A tryptophan sits on a strand at one end of this binding site, offering a broad, flat ring to pack against. It belongs to subunit 2 of the mitochondrial inner membrane protease from the Pentapetalae, a group of flowering plants. The starting binder was a helical miniprotein of 67 residues.

Target sequence: MARSNWLPFQLTHFQANLDMGTRNFLWDVAKKSFTFGLITFTISDYASILPVRGASMSPTFNPGTNTTFGSRTDDMVLVEKFCLTNYKFSHGDVVVFSSPSNYKERQIKRIIGLPGDWIGGPYSYDVVKVPKGHCWVEGDNSAFSLDSRSFGPVPLGLVRGRVTHIVWPPQRVGEVNRMVPQGRLSPN

Starting binder: DDDDDEDEEFMMIAGIFPHYVFFKHAKEQGTFTDEMKEILEETLEYVKENLPQLYEFFKKLFKEVLN

Backbone model:
């Protein structure tokens, strides 16, 4: 019975030390988890990850063997929202915006024209000047894209963010490059 | 089973990218701290161990912020 008195004392002392060590460990884990959680929560207002639906941006997104049916696994993209502080975009930026015809619908297209640009096609003499506060957007897959060629310039106020990277699937992870097809901007 | 591994890989990648966006912005605004630098460096080591196919991509990406 002398060992039973020693054992509870040893266990109480060991448990107190373990509880102090466990409490410090749990506090450190809680601080790191809270910091990551707080940063992740606040970052959600500045960045999003979204699926790209459909074939309108093929082959940049959803490069499939059949553009009529779209991809069975949609690309997931990183959308940064810091661009919305000043609305300074570059030609060839890919943007997420609310559809002018249905504000509940989000679309992803490439900026071809910025305010003051003149947009014209090879066989169209309908040269359109992009108004102040607007952008001209087109899908990379013109045959399957309903864009500014159909609904005209998009108010910059409808832009919700800029696509910067493909983040999924892992084989497609990479930067989305700016590009503007030749012949879309008319020289002044 | 194997789908769970893909979901876990997605969650790892999806967690890294928004932090990159925030830290890049902080660097551009002059508010990038040593603590953020440590987090980014630890994240790169995490990528090396857990997402080796993407290590060189993230190393290049983070170089824009760390330099």
């Amino acid at each position: 019975m002398a060992r039973s008195n020693w054992l509870p004392f040893q266990l109480t002392h060991f448990q107190a030390n373990l509880d102090m060590g466990t409490r410090n460990f749990l506090w450190d884990v809680a601080k790191k988890s809270f910091t990551f959680g707080l940063i992740t929560f606040t970052i959600s207002d500045y960045a999003s990850i979204l699926p790209v639906r459909g074939a309108s941006m093929s082959p940049t997104f959803n490069p499939g063997t059949n553009t009529t049916f779209g991809s069975r696994t949609d690309d997931m993209v990183l959308v940064e929202k810091f661009c919305l502080t000043n609305y300074k975009f570059s030609h060839g930026d890919v943007v997420v915006f609310s559809s002018p015809s249905n504000y509940k619908e989000r679309q992803i297209k490439r900026i071809i024209g910025l305010p003051g640009d003149w947009i014209g096609g090879p066989y169209s003499y309908d040269v359109v000047k992009v108004p102040k506060g607007h952008c001209w957007v087109e899908g990379d897959n013109s045959a399957f894209s309903l864009d500014s060629r159909s609904f005209g310039p998009v108010p910059l106020g409808l832009v919700r963010g800029r696509v910067t990277h493909i983040v999924w699937p892992p084989q497609r992870v990479g930067e989305v490059n700016r590009m503007v097809p030749q012949g879309r901007l008319s020289p002044n | 089973d194997d789908d769970d591994d893909e979901d876990e890989e997605f969650m790892m990648i999806a967690g890294i990218f928004p932090h990159y966006v925030f830290f890049k912005h902080a660097k551009e605004q002059g508010t990038f701290t040593d603590e953020m630098k440590e987090i980014l460096e630890e994240t790169l080591e995490y990528v090396k161990e857990n997402l080796p196919q993407l290590y060189e991509f993230f190393k290049k990406l983070f170089k824009e912020v760390l330099n």

Every structure and every effect on binding described here came from a computer model, and none was measured.

The binder's first helix ran from that tryptophan, Trp168, across target strands bearing Val167, Leu78 and Ile49, to a helical stretch with Phe36, Ile39 and Ile43. Its third helix touched the target around His165 and Val173. Each round made one replacement in the parent, the best design up to that point.

The first round, Glu9→Phe, ranked worse than the starting design. Both side chains lay against the target's Trp168 and Pro170, and the binder's Phe22 picked up the target's Ile39. These contacts do not explain the drop, but an aromatic ring near the tryptophan evidently brought no automatic benefit.

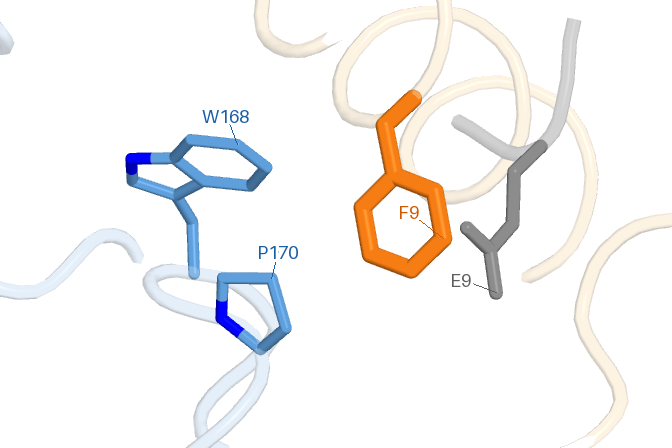
Glu9→Phe beside Trp168 and Pro170, with the old side chain in gray, the new one in orange and target residues in blue. Only one of the repeated predictions is pictured each time, with dashes for its possible hydrogen bonds; some don't hold up in repeat predictions, and the text doesn't count them.

Ile13→Trp, a turn further along the helix, ranked far worse. The isoleucine had rested on the target's Val167 and Trp168, and with tryptophan there the binder could not be placed reliably. The double ring was probably too bulky for the space.

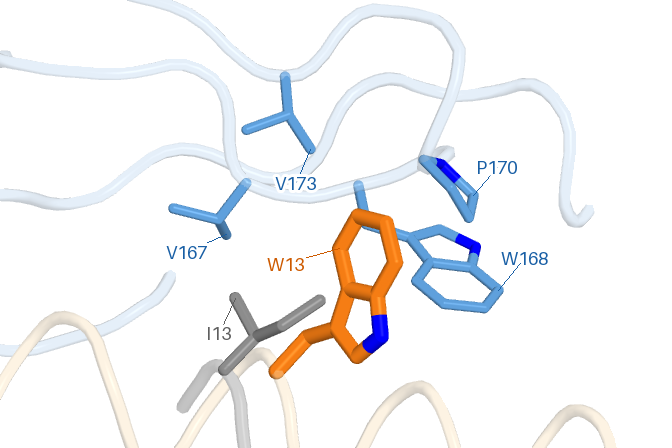
Ile13→Trp near the target's Val167, Trp168, Pro170 and Val173.

With Pro18→Leu, predicted binding improved. Proline had touched only the target's Ile49, whereas leucine also reached Ile43 and Ala47. The binder shifted, bringing its Phe10 onto Ile49, while its His19 and Phe22 left Ile43 and its Val21 left Glu80. Leucine likely filled this hydrophobic patch better, and it also restores the backbone hydrogen bond that proline denies a helix. This design became the parent.

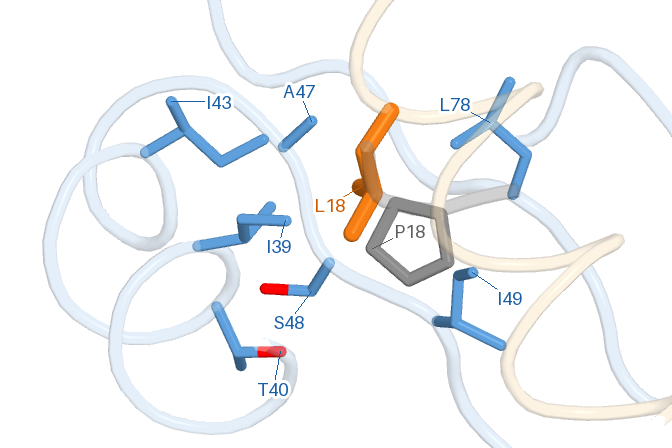
Pro18→Leu among target residues including Ile43, Ala47 and Ile49.

Phe22→Lys left predicted binding essentially unchanged. Neither residue held a consistent contact with the target, which may be why so different a side chain was tolerated. The binder moved, and its Leu18 traded the target's Ala47 for Ile39. The parent kept its phenylalanine.

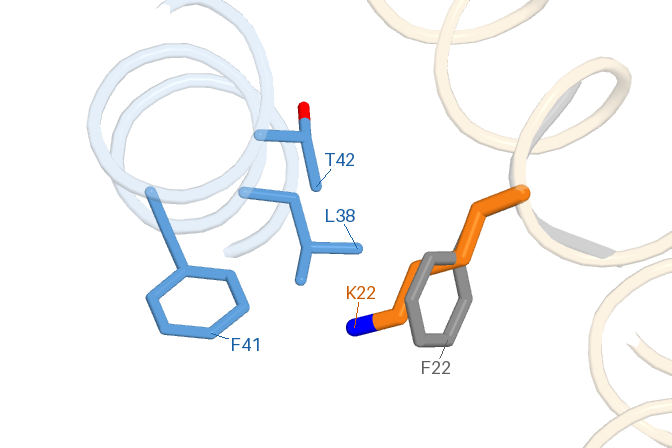
Phe22→Lys near the target's Leu38, Phe41 and Thr42, with the old binder overlaid on the new pose.

Phe17→Met reduced predicted binding. The ring had nestled among the target's Leu78, His165, Val167 and Val173. Methionine missed Val173, and the binder shifted so that its Phe22 met the target's Tyr46. A slim, flexible chain seems to fill this space less well than a broad ring, even though both are hydrophobic.

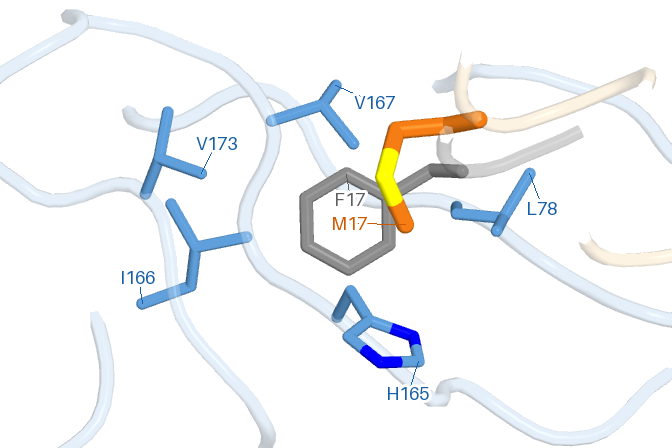
Phe17→Met with the target's Leu78, His165, Val167 and Val173.

Gly15→Ser ranked about level with the parent. Glycine had no lasting contact, while serine touched the target's Phe36, and the binder's Phe22 regained the target's Ile43. A small polar group apparently fitted here without adding much, and it was not carried forward.

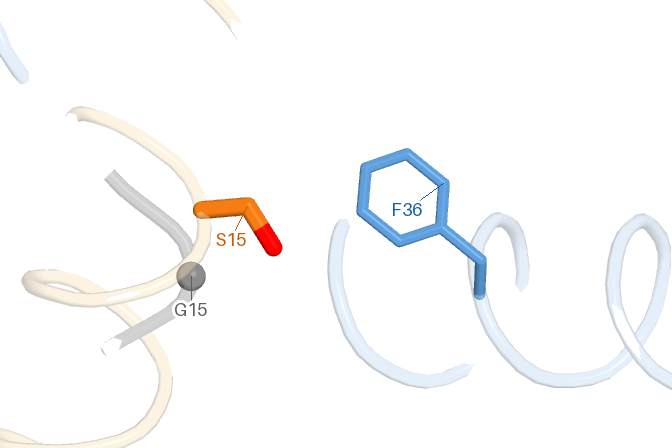
Gly15→Ser next to the target's Phe36.

The next round, Val21→Ile, ranked better. Valine had contacted the target's Ala47, Leu78 and Phe82. Isoleucine kept Leu78, gave up the others and reached Glu80, while the binder's Phe22 settled against the target's Ile43. The extra carbon may have made a snugger fit against the strands, though the contacts alone do not show why. Ile21 joined Leu18 in the parent.

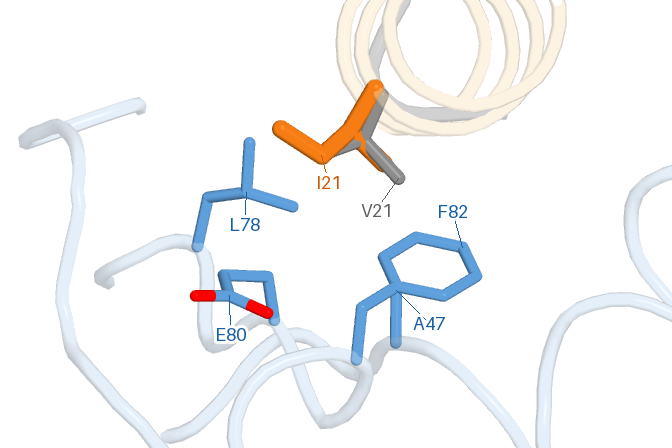
Val21→Ile with the target's Ala47, Leu78, Glu80 and Phe82, the old binder overlaid on the new pose.

Predicted binding held steady with Glu6→Ala. Alanine touched the target's Trp168 just as glutamate had, suggesting that neither the charge nor the length of this side chain mattered much. The parent stayed as it was.

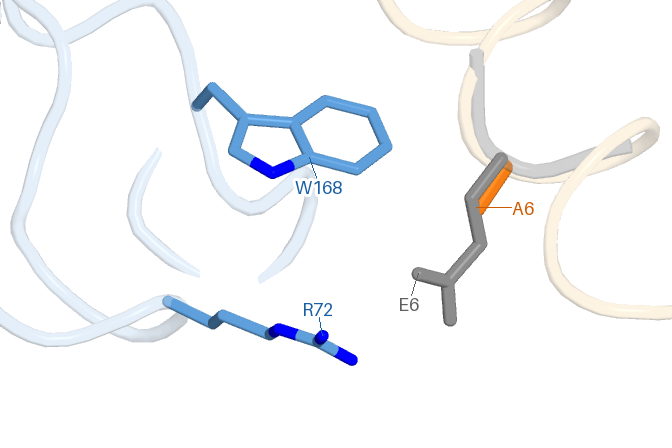
Glu6→Ala near the target's Arg72 and Trp168.

Leu61→Phe, in the third helix, sharply reduced predicted binding. Leucine had leaned on the target's His165. Phenylalanine kept that contact and extended to Glu175, but the binder's Ile21 lost the target's Glu80. One reading is that the larger ring disturbed the seating of the neighbouring first helix.

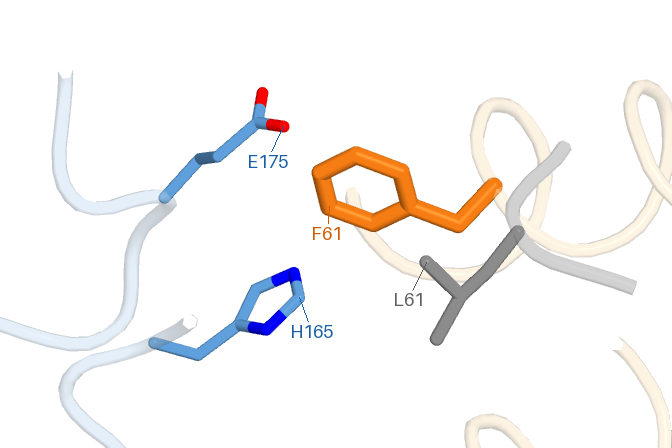
Leu61→Phe beside the target's His165 and Glu175.

Glu42→Trp, in the second helix, improved predicted binding. The glutamate had no regular partner on the target, but tryptophan lay against Lys32, whose long hydrocarbon stem suits an aromatic face. The binder's Glu38 formed a salt bridge with the same lysine, although it also came close to the target's like-charged Asp28, and the binder's Ile39 met the target's Thr35. The gain plausibly came from drawing the second helix into the interface. Trp42 was carried into the new parent.

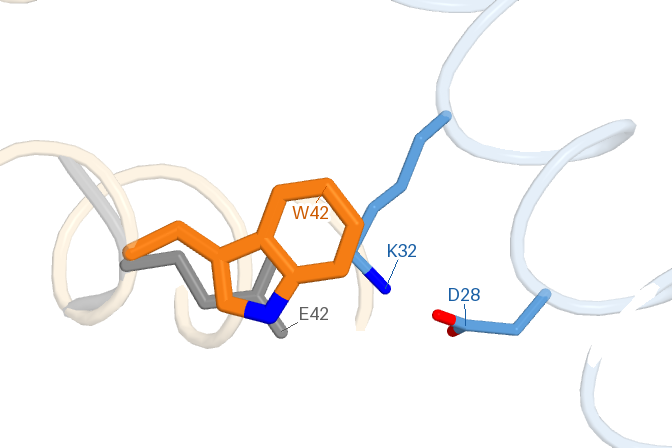
Glu42→Trp by the target's Asp28 and Lys32, with the old binder overlaid on the new pose.

His25→Gln ranked worse. Both residues touched the target's Phe82, and the binder's Glu38 no longer sat close to the target's Asp28, which should if anything have helped. The contacts leave the result unexplained, though histidine's ring may be a better partner for phenylalanine than an amide is.

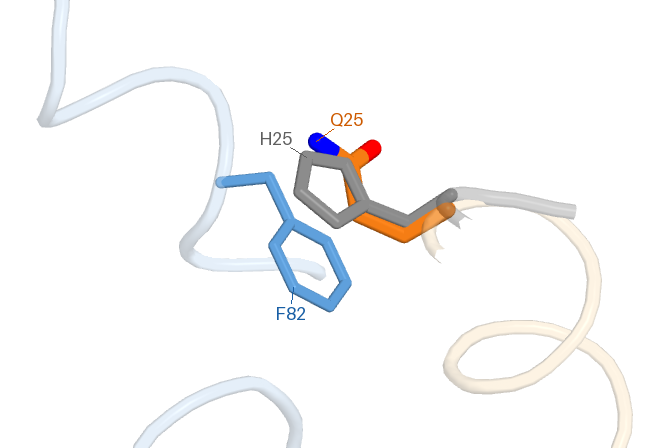
His25→Gln against the target's Phe82.

Phe23→Leu made no real difference to predicted binding. Leucine covered the target's Ile39 as the ring had, so this contact did not appear to need an aromatic residue. Phe23 remained in the parent.

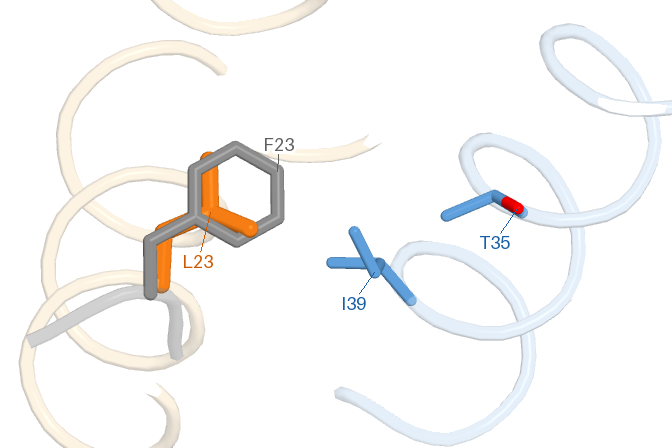
Phe23→Leu near the target's Thr35 and Ile39.

Phe17→Gln ranked far below the parent. Where phenylalanine had bridged the target's Leu78, His165, Val167 and Val173, glutamine left the binder without a dependable pose. Burying an amide among mostly nonpolar neighbours is costly. Together with the milder loss for methionine, this suggests that both hydrophobicity and shape count at position 17.

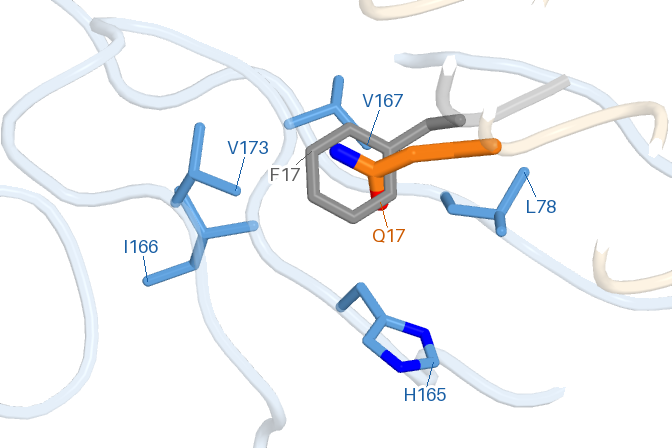
Phe17→Gln with the target's Leu78, His165, Val167 and Val173.

With Phe22→Tyr, predicted binding was about the same. In this parent the ring lay on the target's Ile39 and Tyr46, and tyrosine did likewise, its hydroxyl gaining no new partner. As with lysine earlier, position 22 looked forgiving, and the replacement was not kept.

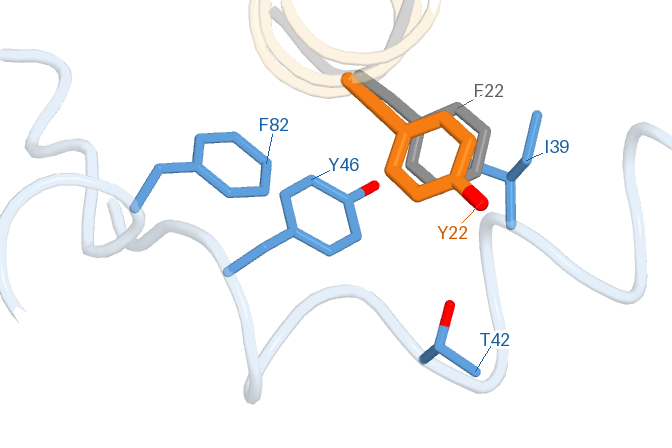
Phe22→Tyr near the target's Ile39, Thr42, Tyr46 and Phe82.

Ala14→Ile reduced predicted binding by a wide margin. Alanine had only grazed the target's Ile49. Isoleucine pressed against it, but the binder's Phe10 lost Ile49 and its Phe22 lost the target's Tyr46. The branched side chain may have acted as a wedge where a methyl group had let the helix lie close.

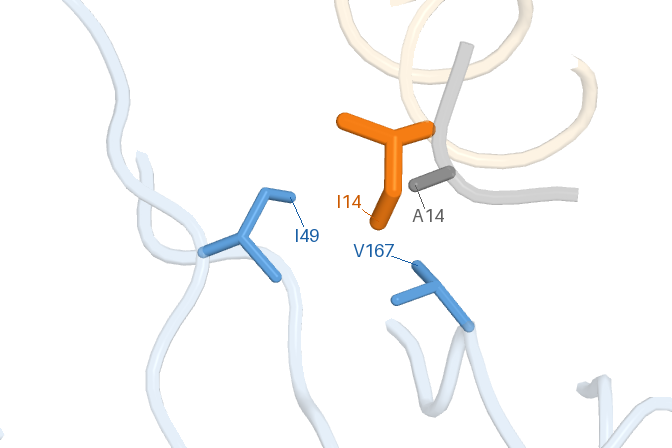
Ala14→Ile beside the target's Ile49 and Val167.

Phe10→Thr also ranked far worse. Phenylalanine had spanned the target's Ile49, Met76 and Trp168, and threonine kept only the tryptophan. The binder's Ala14 moved onto Ile49, while its His19 came away from the target's Phe36. A short, partly polar side chain probably left much of this hydrophobic surface uncovered.

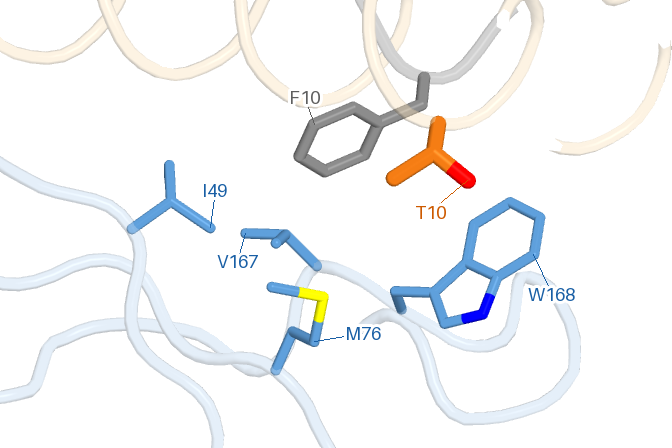
Phe10→Thr among the target's Ile49, Met76, Val167 and Trp168.

Phe10→Ile, at the same position, ranked worse than the parent, though less severely. Isoleucine likewise held the target's Trp168 but lost Ile49 and Met76. Again the binder's Ala14 met Ile49, and this time its Ile13 left the target's Pro170. A fully nonpolar side chain seems to have softened the loss without matching the reach of the ring.

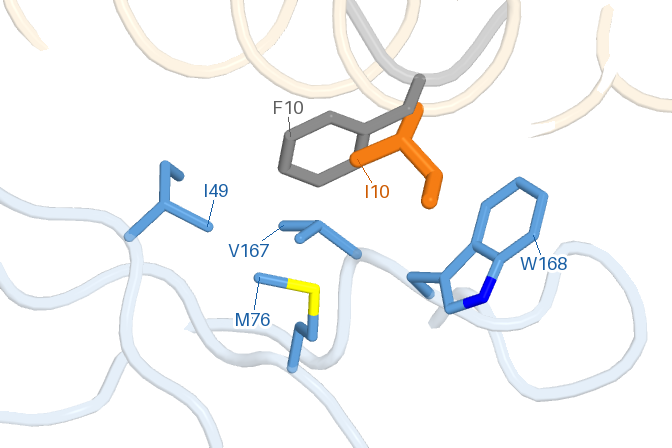
Phe10→Ile among the target's Ile49, Met76, Val167 and Trp168.

Phe23→Lys greatly reduced predicted binding. The phenylalanine had sat on the target's Ile39, and the lysine variant yielded no trustworthy arrangement of the complex. Since leucine had been tolerated, the likely problem was a charge placed against a hydrophobic surface.

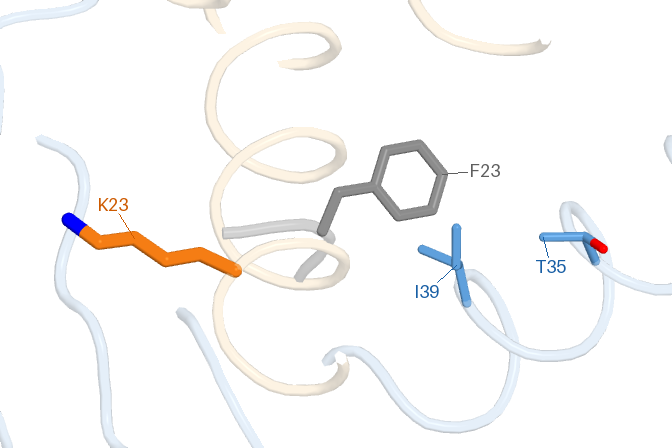
Phe23→Lys near the target's Thr35 and Ile39, with the variant overlaid on the parent's pose.

The best design overall carried Pro18→Leu + Val21→Ile + Glu42→Trp. It ranked far better than the start, and its interface was predicted with confidence.

Final binder: DDDDDEDEEFMMIAGIFLHYIFFKHAKEQGTFTDEMKEILEWTLEYVKENLPQLYEFFKKLFKEVLN

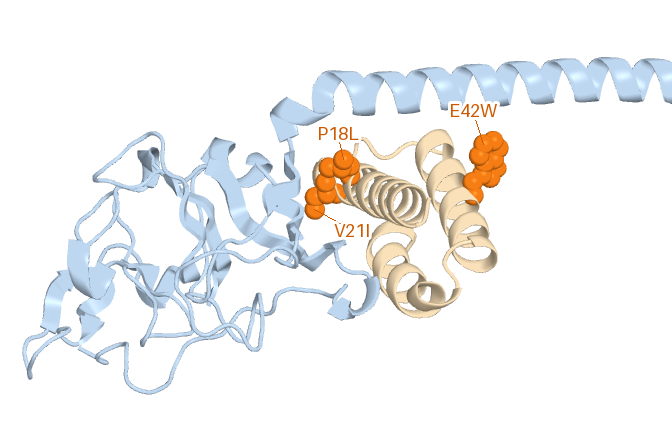
The final complex, with the target in pale blue, the binder in pale orange and the side chains that differ from the start as orange spheres.

For this target, the predictions favor a helix with a closely fitted hydrophobic face. Phenylalanine was preferred at binder position 10, across the target's Ile49, Met76 and Trp168, and at position 17, among Leu78, His165, Val167 and Val173. Leucine at 18 suited the target's Ile43, Ala47 and Ile49, and isoleucine at 21 suited Leu78 and Glu80. Position 23 called for a nonpolar residue, phenylalanine or leucine, over the target's Ile39, and histidine at 25 outranked glutamine against Phe82. On the second helix, the predictions favor tryptophan at 42 against the target's Lys32, accompanied by a salt bridge from the binder's Glu38.

They argue against extra bulk at the binder's Ile13, Ala14 and Leu61, against phenylalanine at 9, against smaller or polar side chains at 10 and 17, and against lysine at 23. Positions 6, 15 and 22 accepted the replacements tried with little predicted effect, making them the likeliest places to find room for variation.